# Mutating a minibinder against a bacterial dehydratase

The target was 3-hydroxyacyl-[acyl-carrier-protein] dehydratase from Bacillota.

Target sequence: MTETGRVIGFTELKEKYLPQRYPLLLLDRVTGFVPNEWIEATKAVTGNSPELVGHFPERAILPGSALMQSFSQLGIVFFKITNGALAEDEITVVSSFKIRLTTPIPPGEILTLRLEARRFSRGVGVFRGHCGMNGKIVAHASLTIAKAKLDSFVGIPW

Starting binder: MIRPKITKDQLEDVLYIALQAFKDTFPLDPGKFELELTLQPSDEKAYDEDGKELEHFDVPGRIIYIDDDGNEVTKEGTALFELQ

Backbone model:
């Protein structure tokens, strides 16, 4: 069951891949992927988004926490595409996250998020990637996603 | 130390929840920064009001940014999560 290269729209992301809901679902569309290798997605940053409330009345910029969540959600989708659906007693956990943001992101931009696999097993994915804005890289990220049992921490790699 | 309580289904958002718990000590909004968060086991045991041992873990975090005066600043913190 290979889903190489197709678009995954917002409704499918919400229904099949991500448990988060408004206002914490922070990814708009997957634009392409190769399982076990890479995934790309877009996120539109709008001035009327709840993530910008109070940030800042005099200078609107996307909070770093929102970008972190968007990368984490893309990682979860990438994990599920590569390894298949979770069992009912399983969840994904982002067990580590590192990001370096070099340029403020204002509303009106469309971001391109890309993750590439550095290591991928049945229970753990280690990903690196970047965020593009207007043809320039504005952030670099790395994260580890683990599959864990809902009833314990036994599956989390410490 | 900040002590958020979460349910097991919130584990997928645990690093986001940790970052929100740090909002008063980590400037989430400098526009340029380096941030690292890691889920790890806690060094100490936790108990509820009845003395029953709780499942728990730590999220240490570290942010590096340039402040308004041009100085590089490092901030660190740890959130202790209790599972319900």
């Amino acid at each position: 069951m290979t889903e190489t290269g197709r678009v995954i729209g917002f409704t499918e992301l919400k229904e099949k891949y991500l448990p988060q809901r408004y206002p914490l679902l922070l990814l708009d569309r997957v634009t392409g992927f190769v399982p076990n290798e890479w995934i790309e997605a877009t996120k539109a940053v709008t001035g009327n988004s709840p993530e910008l409330v109070g940030h800042f009345p005099e200078r609107a910029i996307l909070p770093g926490s929102a970008l972190m969540q968007s990368f984490s959600q893309l990682g979860i989708v990438f994990f599920k595409i590569t390894n298949g659906a979770l069992a009912e007693d399983e969840i994904t956990v982002v067990s580590s996250f590192k990001i370096r943001l070099t340029t403020p992101i204002p509303p009106g931009e469309i971001l391109t998020l890309r993750l590439e696999a550095r290591r991928f097993s049945r229970g753990v994915g280690v990903f690196r990637g970047h965020c593009g804005m207007n043809g320039k890289i504005v952030a670099h990220a790395s994260l580890t996603i683990a599959k864990a049992k809902l009833d314990s921490f036994v599956g989390i790699p410490w | 130390m900040i002590r958020p309580k979460i349910t097991k289904d919130q584990l997928e958002d645990v690093l986001y929840i940790a970052l929100q718990a740090f909002k008063d000590t980590f400037p989430l909004d400098p526009g340029k920064f380096e941030l690292e968060l890691t889920l790890q086991p806690s060094d100490e045991k936790a108990y509820d009001e009845d003395g029953k041992e709780l499942e728990h873990f730590d999220v240490p975090g570290r942010i590096i940014y340039i402040d308004d005066d041009g100085n590089e600043v490092t901030k660190e913190g740890t959130a202790l999560f209790e599972l319900q």

All structures and binding effects described here were computed, not measured.

## The binder's first strand and loops

The first mutant carried P4V, in the binder's first strand, where proline had no steady contact with the target. Following P4V, the binder was predicted to bind more strongly, and the mutation was kept. Valine made no steady contact either, although binder D29 now reached target P63. Valine suits a strand better than proline does, so the benefit may have come through the binder's own fold.

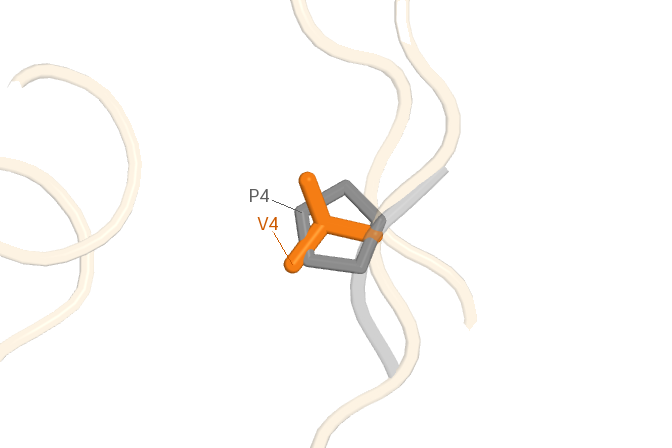
P4V, with no target residue near enough to draw; close-ups show the old side chain in gray, the new in orange and target residues in blue. The close-ups each come from a single predicted structure, whose polar contacts are dashed; a bond that most other predictions lack is treated as absent in the text.

E12Y replaced a loop glutamate that lay against target P19, I91 and T92 and hydrogen-bonded to T92. The mutation had a neutral influence on predicted binding and was set aside. Tyrosine rested on target P19, Q20 and I91, and its ring may have made up for the lost hydrogen bonds.

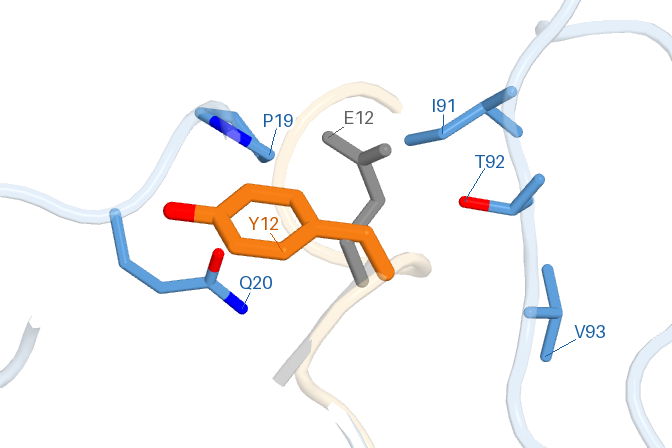
E12Y with target P19, Q20, I91, T92 and V93.

Next door, L11N changed a leucine that leaned on target F153. This mutant was flagged as probably far looser than the best design so far and was dropped. The model could not place it with confidence, so its contacts were unknown. A polar amide is likely a poor substitute for leucine beside an aromatic ring.

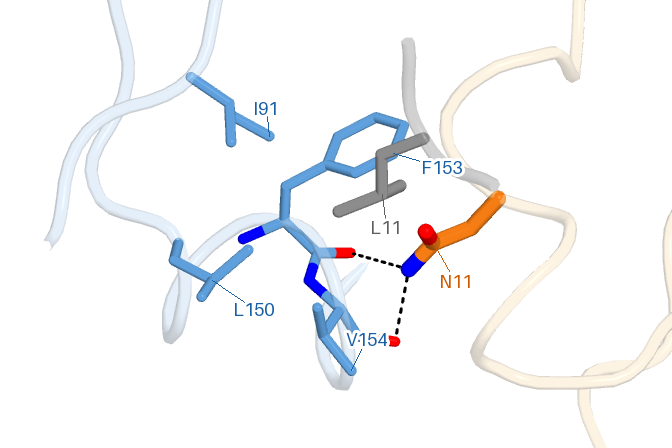
L11N with target I91, L150, F153 and V154.

P30I altered a loop proline with no lasting target contact. According to the structural model, it increased binding, so it joined P4V. Isoleucine only grazed target I61 and L101, but binder G31 gained a backbone hydrogen bond to target T103. Removing the rigid proline may have let the loop settle against the target.

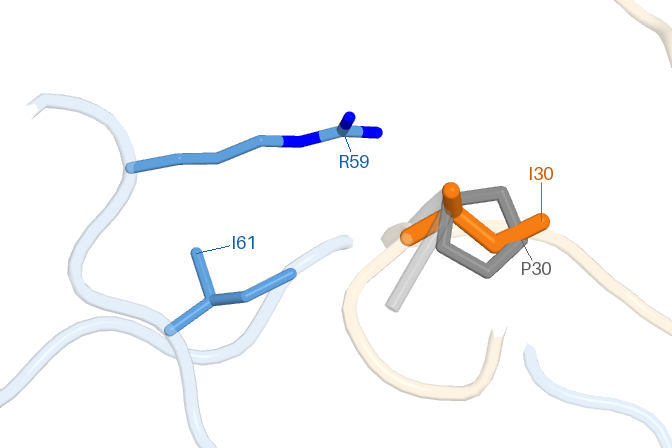
P30I with target R59 and I61.

L39I changed a loop leucine that touched target S95, I156 and W158 and shared a backbone hydrogen bond with S95. With this mutation, the binder was expected to bind about as strongly as before, and leucine stayed. Isoleucine lost I156 but held the other contacts, apparently enough for this site.

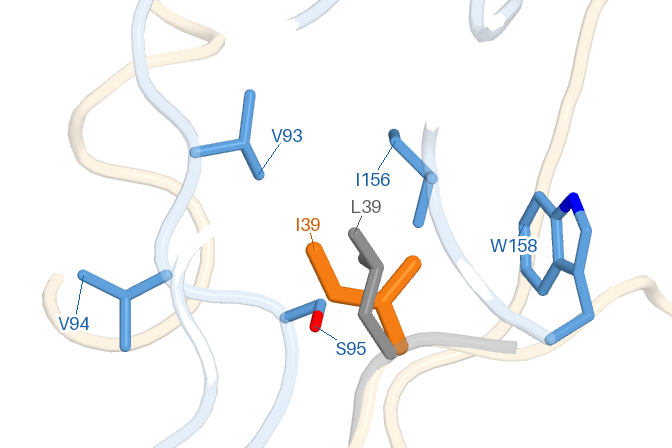
L39I with target V93, V94, S95, I156 and W158.

E12P returned to the glutamate, which in the best design so far touched target I91 and hydrogen-bonded to T92. Its computed influence on binding was neutral, and it was not adopted. Proline sat against target P19 and I91 without those hydrogen bonds, again suggesting that nonpolar contact could replace them.

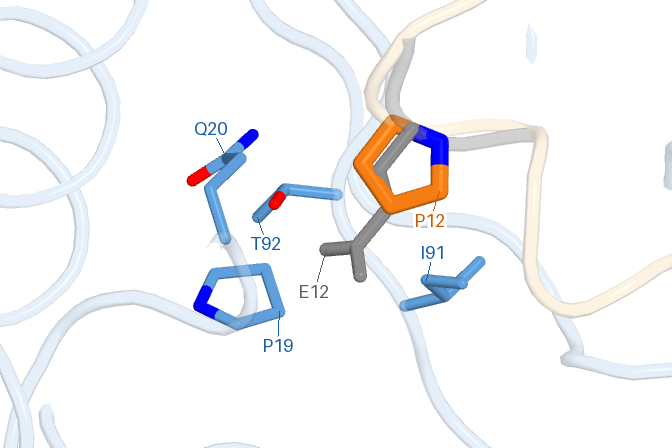
E12P with target P19, Q20, I91 and T92.

Q40E put a charge on a loop residue that rested against target W158. The mutant was probably indistinguishable from the best design so far in predicted binding, so glutamine remained. Glutamate only brushed W158, which suggested that this contact contributed little.

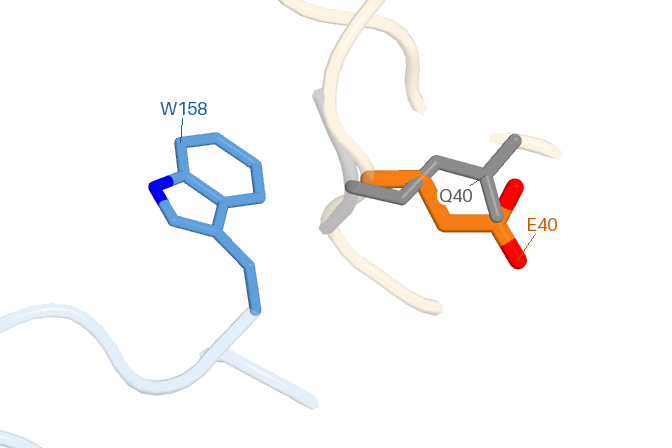
Q40E with target W158.

## The helix and its neighbors

L15Y enlarged a leucine in the binder's helix that nestled against target M68, V94 and S96. In the model it decreased binding, and it was discarded. Tyrosine hydrogen-bonded to the backbone of target V94, S95 and S96 and touched F97, but lost M68. The extra bonds may not have repaid the cost of burying a larger, more polar side chain.

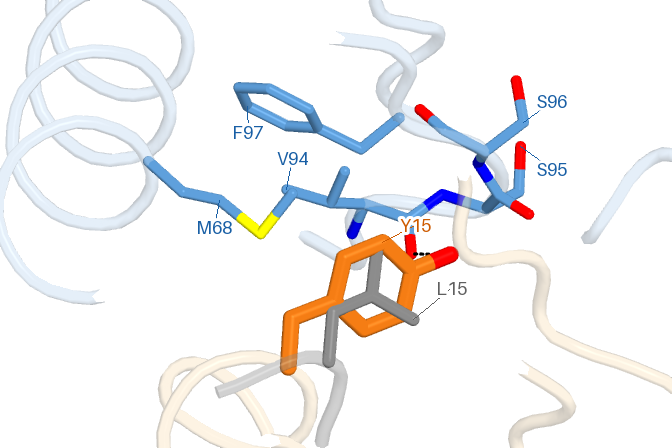
L15Y with target M68, V94, S95, S96 and F97.

The next mutant combined L19E and L35Y. Binder L19, in the helix, touched target S65 and M68, while L35, in the second strand, lay against target I99 and paired with its backbone. Following both mutations, predicted binding was far weaker, and neither was kept. Glutamate retained only S65, and tyrosine kept the backbone bond but packed against M68 instead of I99. A charge near methionine, an oversized ring or both could have been responsible.

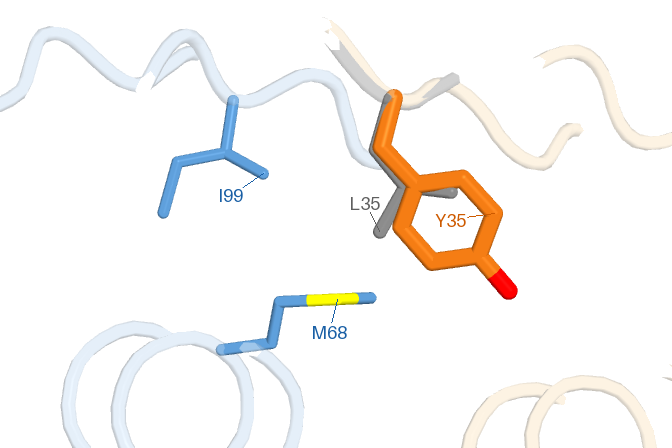
L35Y with target M68 and I99.

E12V and A46S also came together. Binder E12 still touched target I91 and hydrogen-bonded to T92, whereas A46, in a loop, had no steady target contact. The pair favored binding in the model and was carried forward with P4V and P30I. Valine packed against target P19 and I91, and serine made no regular contact. A compact hydrophobic residue plausibly suited that patch, but tyrosine and proline had brought no gain there, and neither mutation was tested alone.

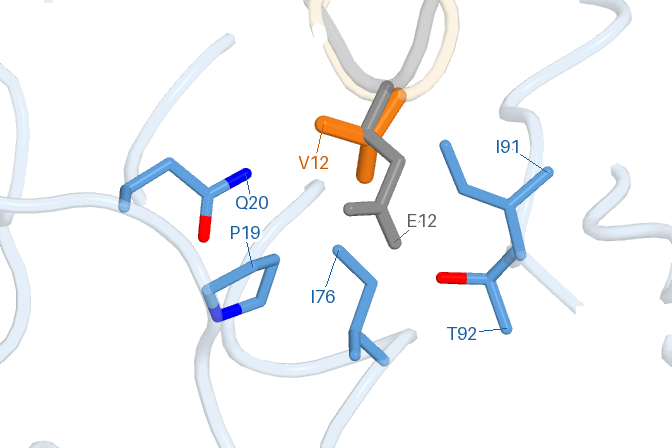
E12V with target P19, Q20, I76, I91 and T92.

## The strand pairing and surrounding contacts

L35D changed the strand leucine by itself, with its side-chain and backbone contacts to target I99. The model flagged this mutant as probably much looser than the best design so far, and it was rejected. Aspartate preserved the backbone hydrogen bond but not the packing, and binder L37 lost target M68. A short, charged side chain likely left this hydrophobic surface poorly covered.

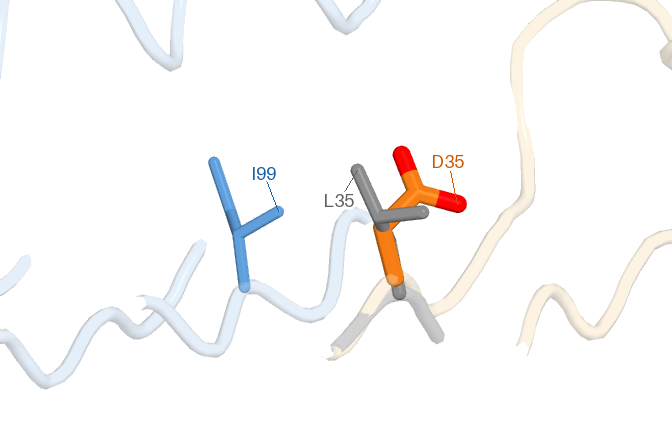
L35D with target I99.

L19I, at the helix contact with target S65 and M68, was paired with F57L, where the binder's third strand met target F153 and W158. According to the model, binding was essentially unaffected, and the pair was left out. Both new residues kept the same partners, suggesting that these sites tolerated similarly hydrophobic replacements.

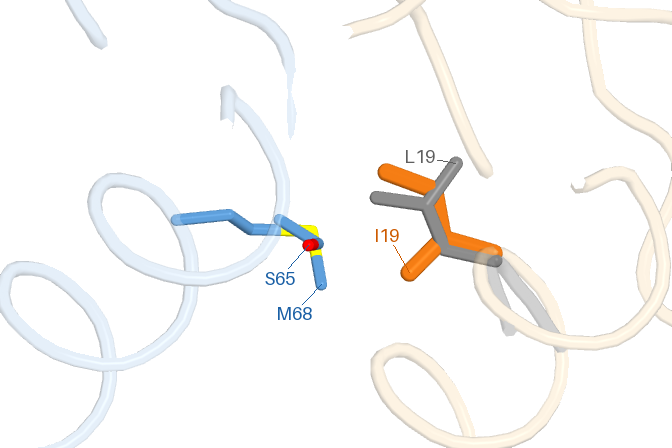
L19I with target S65 and M68.

L37Y replaced a second-strand leucine that touched target M68 and paired with the backbone of target F97. After this mutation, the binder was predicted to bind far more weakly, so leucine was retained. Tyrosine kept the pairing, lay against target S96 and F97 and hydrogen-bonded to the V94 backbone, but gave up M68. Binder L15 also lost target V94 and S96, so the ring probably crowded the helix away from the target's strand.

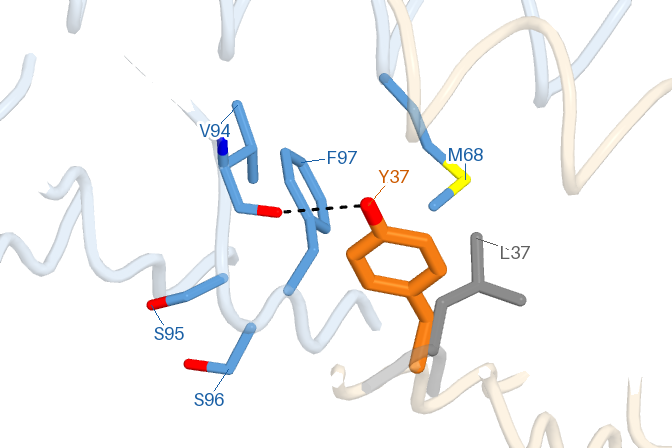
L37Y with target M68, V94, S95, S96 and F97.

L35T revisited the leucine that packed and paired with target I99. The mutation strongly disfavored computed binding and was not kept. Threonine held only the backbone hydrogen bond, and binder L19 lost target M68. Threonine is uncharged and comfortable in strands, so the likelier problem, shared with aspartate and tyrosine, was the missing side-chain fit against I99.

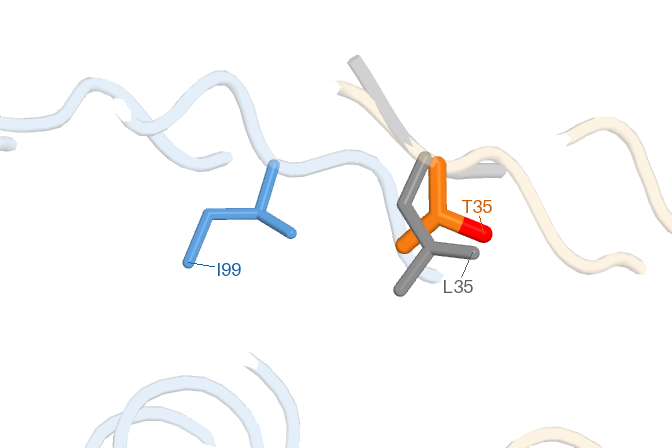
L35T with target I99.

D13H changed a loop aspartate that hydrogen-bonded to target Q20 and Q69. The prediction was probably looser binding than in the best design so far, and aspartate stayed. Histidine rested on target P19 and Q20 but made neither bond, while binder L15 lost target V94 and S96. The small carboxylate seemed better suited to the two glutamine amides.

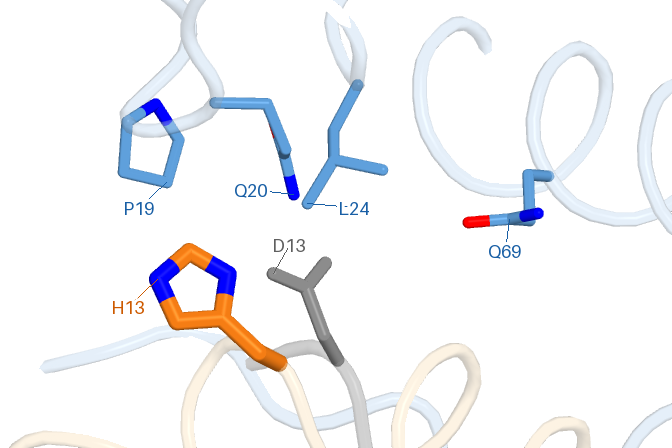
D13H with target P19, Q20, L24 and Q69.

## The interface as a whole

The best design overall carried P4V, E12V, P30I and A46S. It was predicted to bind far better than the starting binder, with a confidently modelled interface.

Final binder: MIRVKITKDQLVDVLYIALQAFKDTFPLDIGKFELELTLQPSDEKSYDEDGKELEHFDVPGRIIYIDDDGNEVTKEGTALFELQ

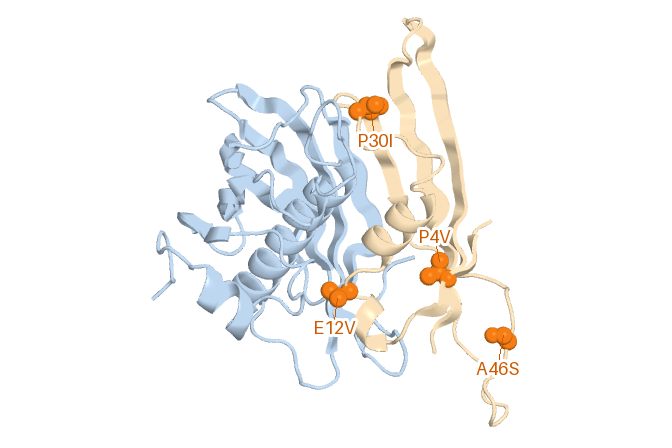
The whole final complex, with the target in pale blue, the binder in pale orange and side chains that differ from the start as orange spheres.

The predictions favored a binder whose backbone paired with target S95, F97, I99 and L101, supported by well-fitted hydrophobic side chains. Leucine was preferred at binder position 35 against target I99, at 37 against M68, at 15 against V94 and S96, and at 11 against F153. Binder position 13 favored aspartate for its hydrogen bonds to target Q20 and Q69. Binder F33 and Y16 also lay in the interface, and E34 formed a salt bridge with target K98, but none of them was varied.

The edges were more forgiving: binder position 12 accepted several largely nonpolar residues, and 19, 39, 40 and 57 tolerated conservative changes. Valine at 4 and isoleucine at 30 were favored over proline despite little direct contact. The predictions argued against small polar or charged residues at 11 and 35, and against tyrosine at 15 and 37, even where it added hydrogen bonds.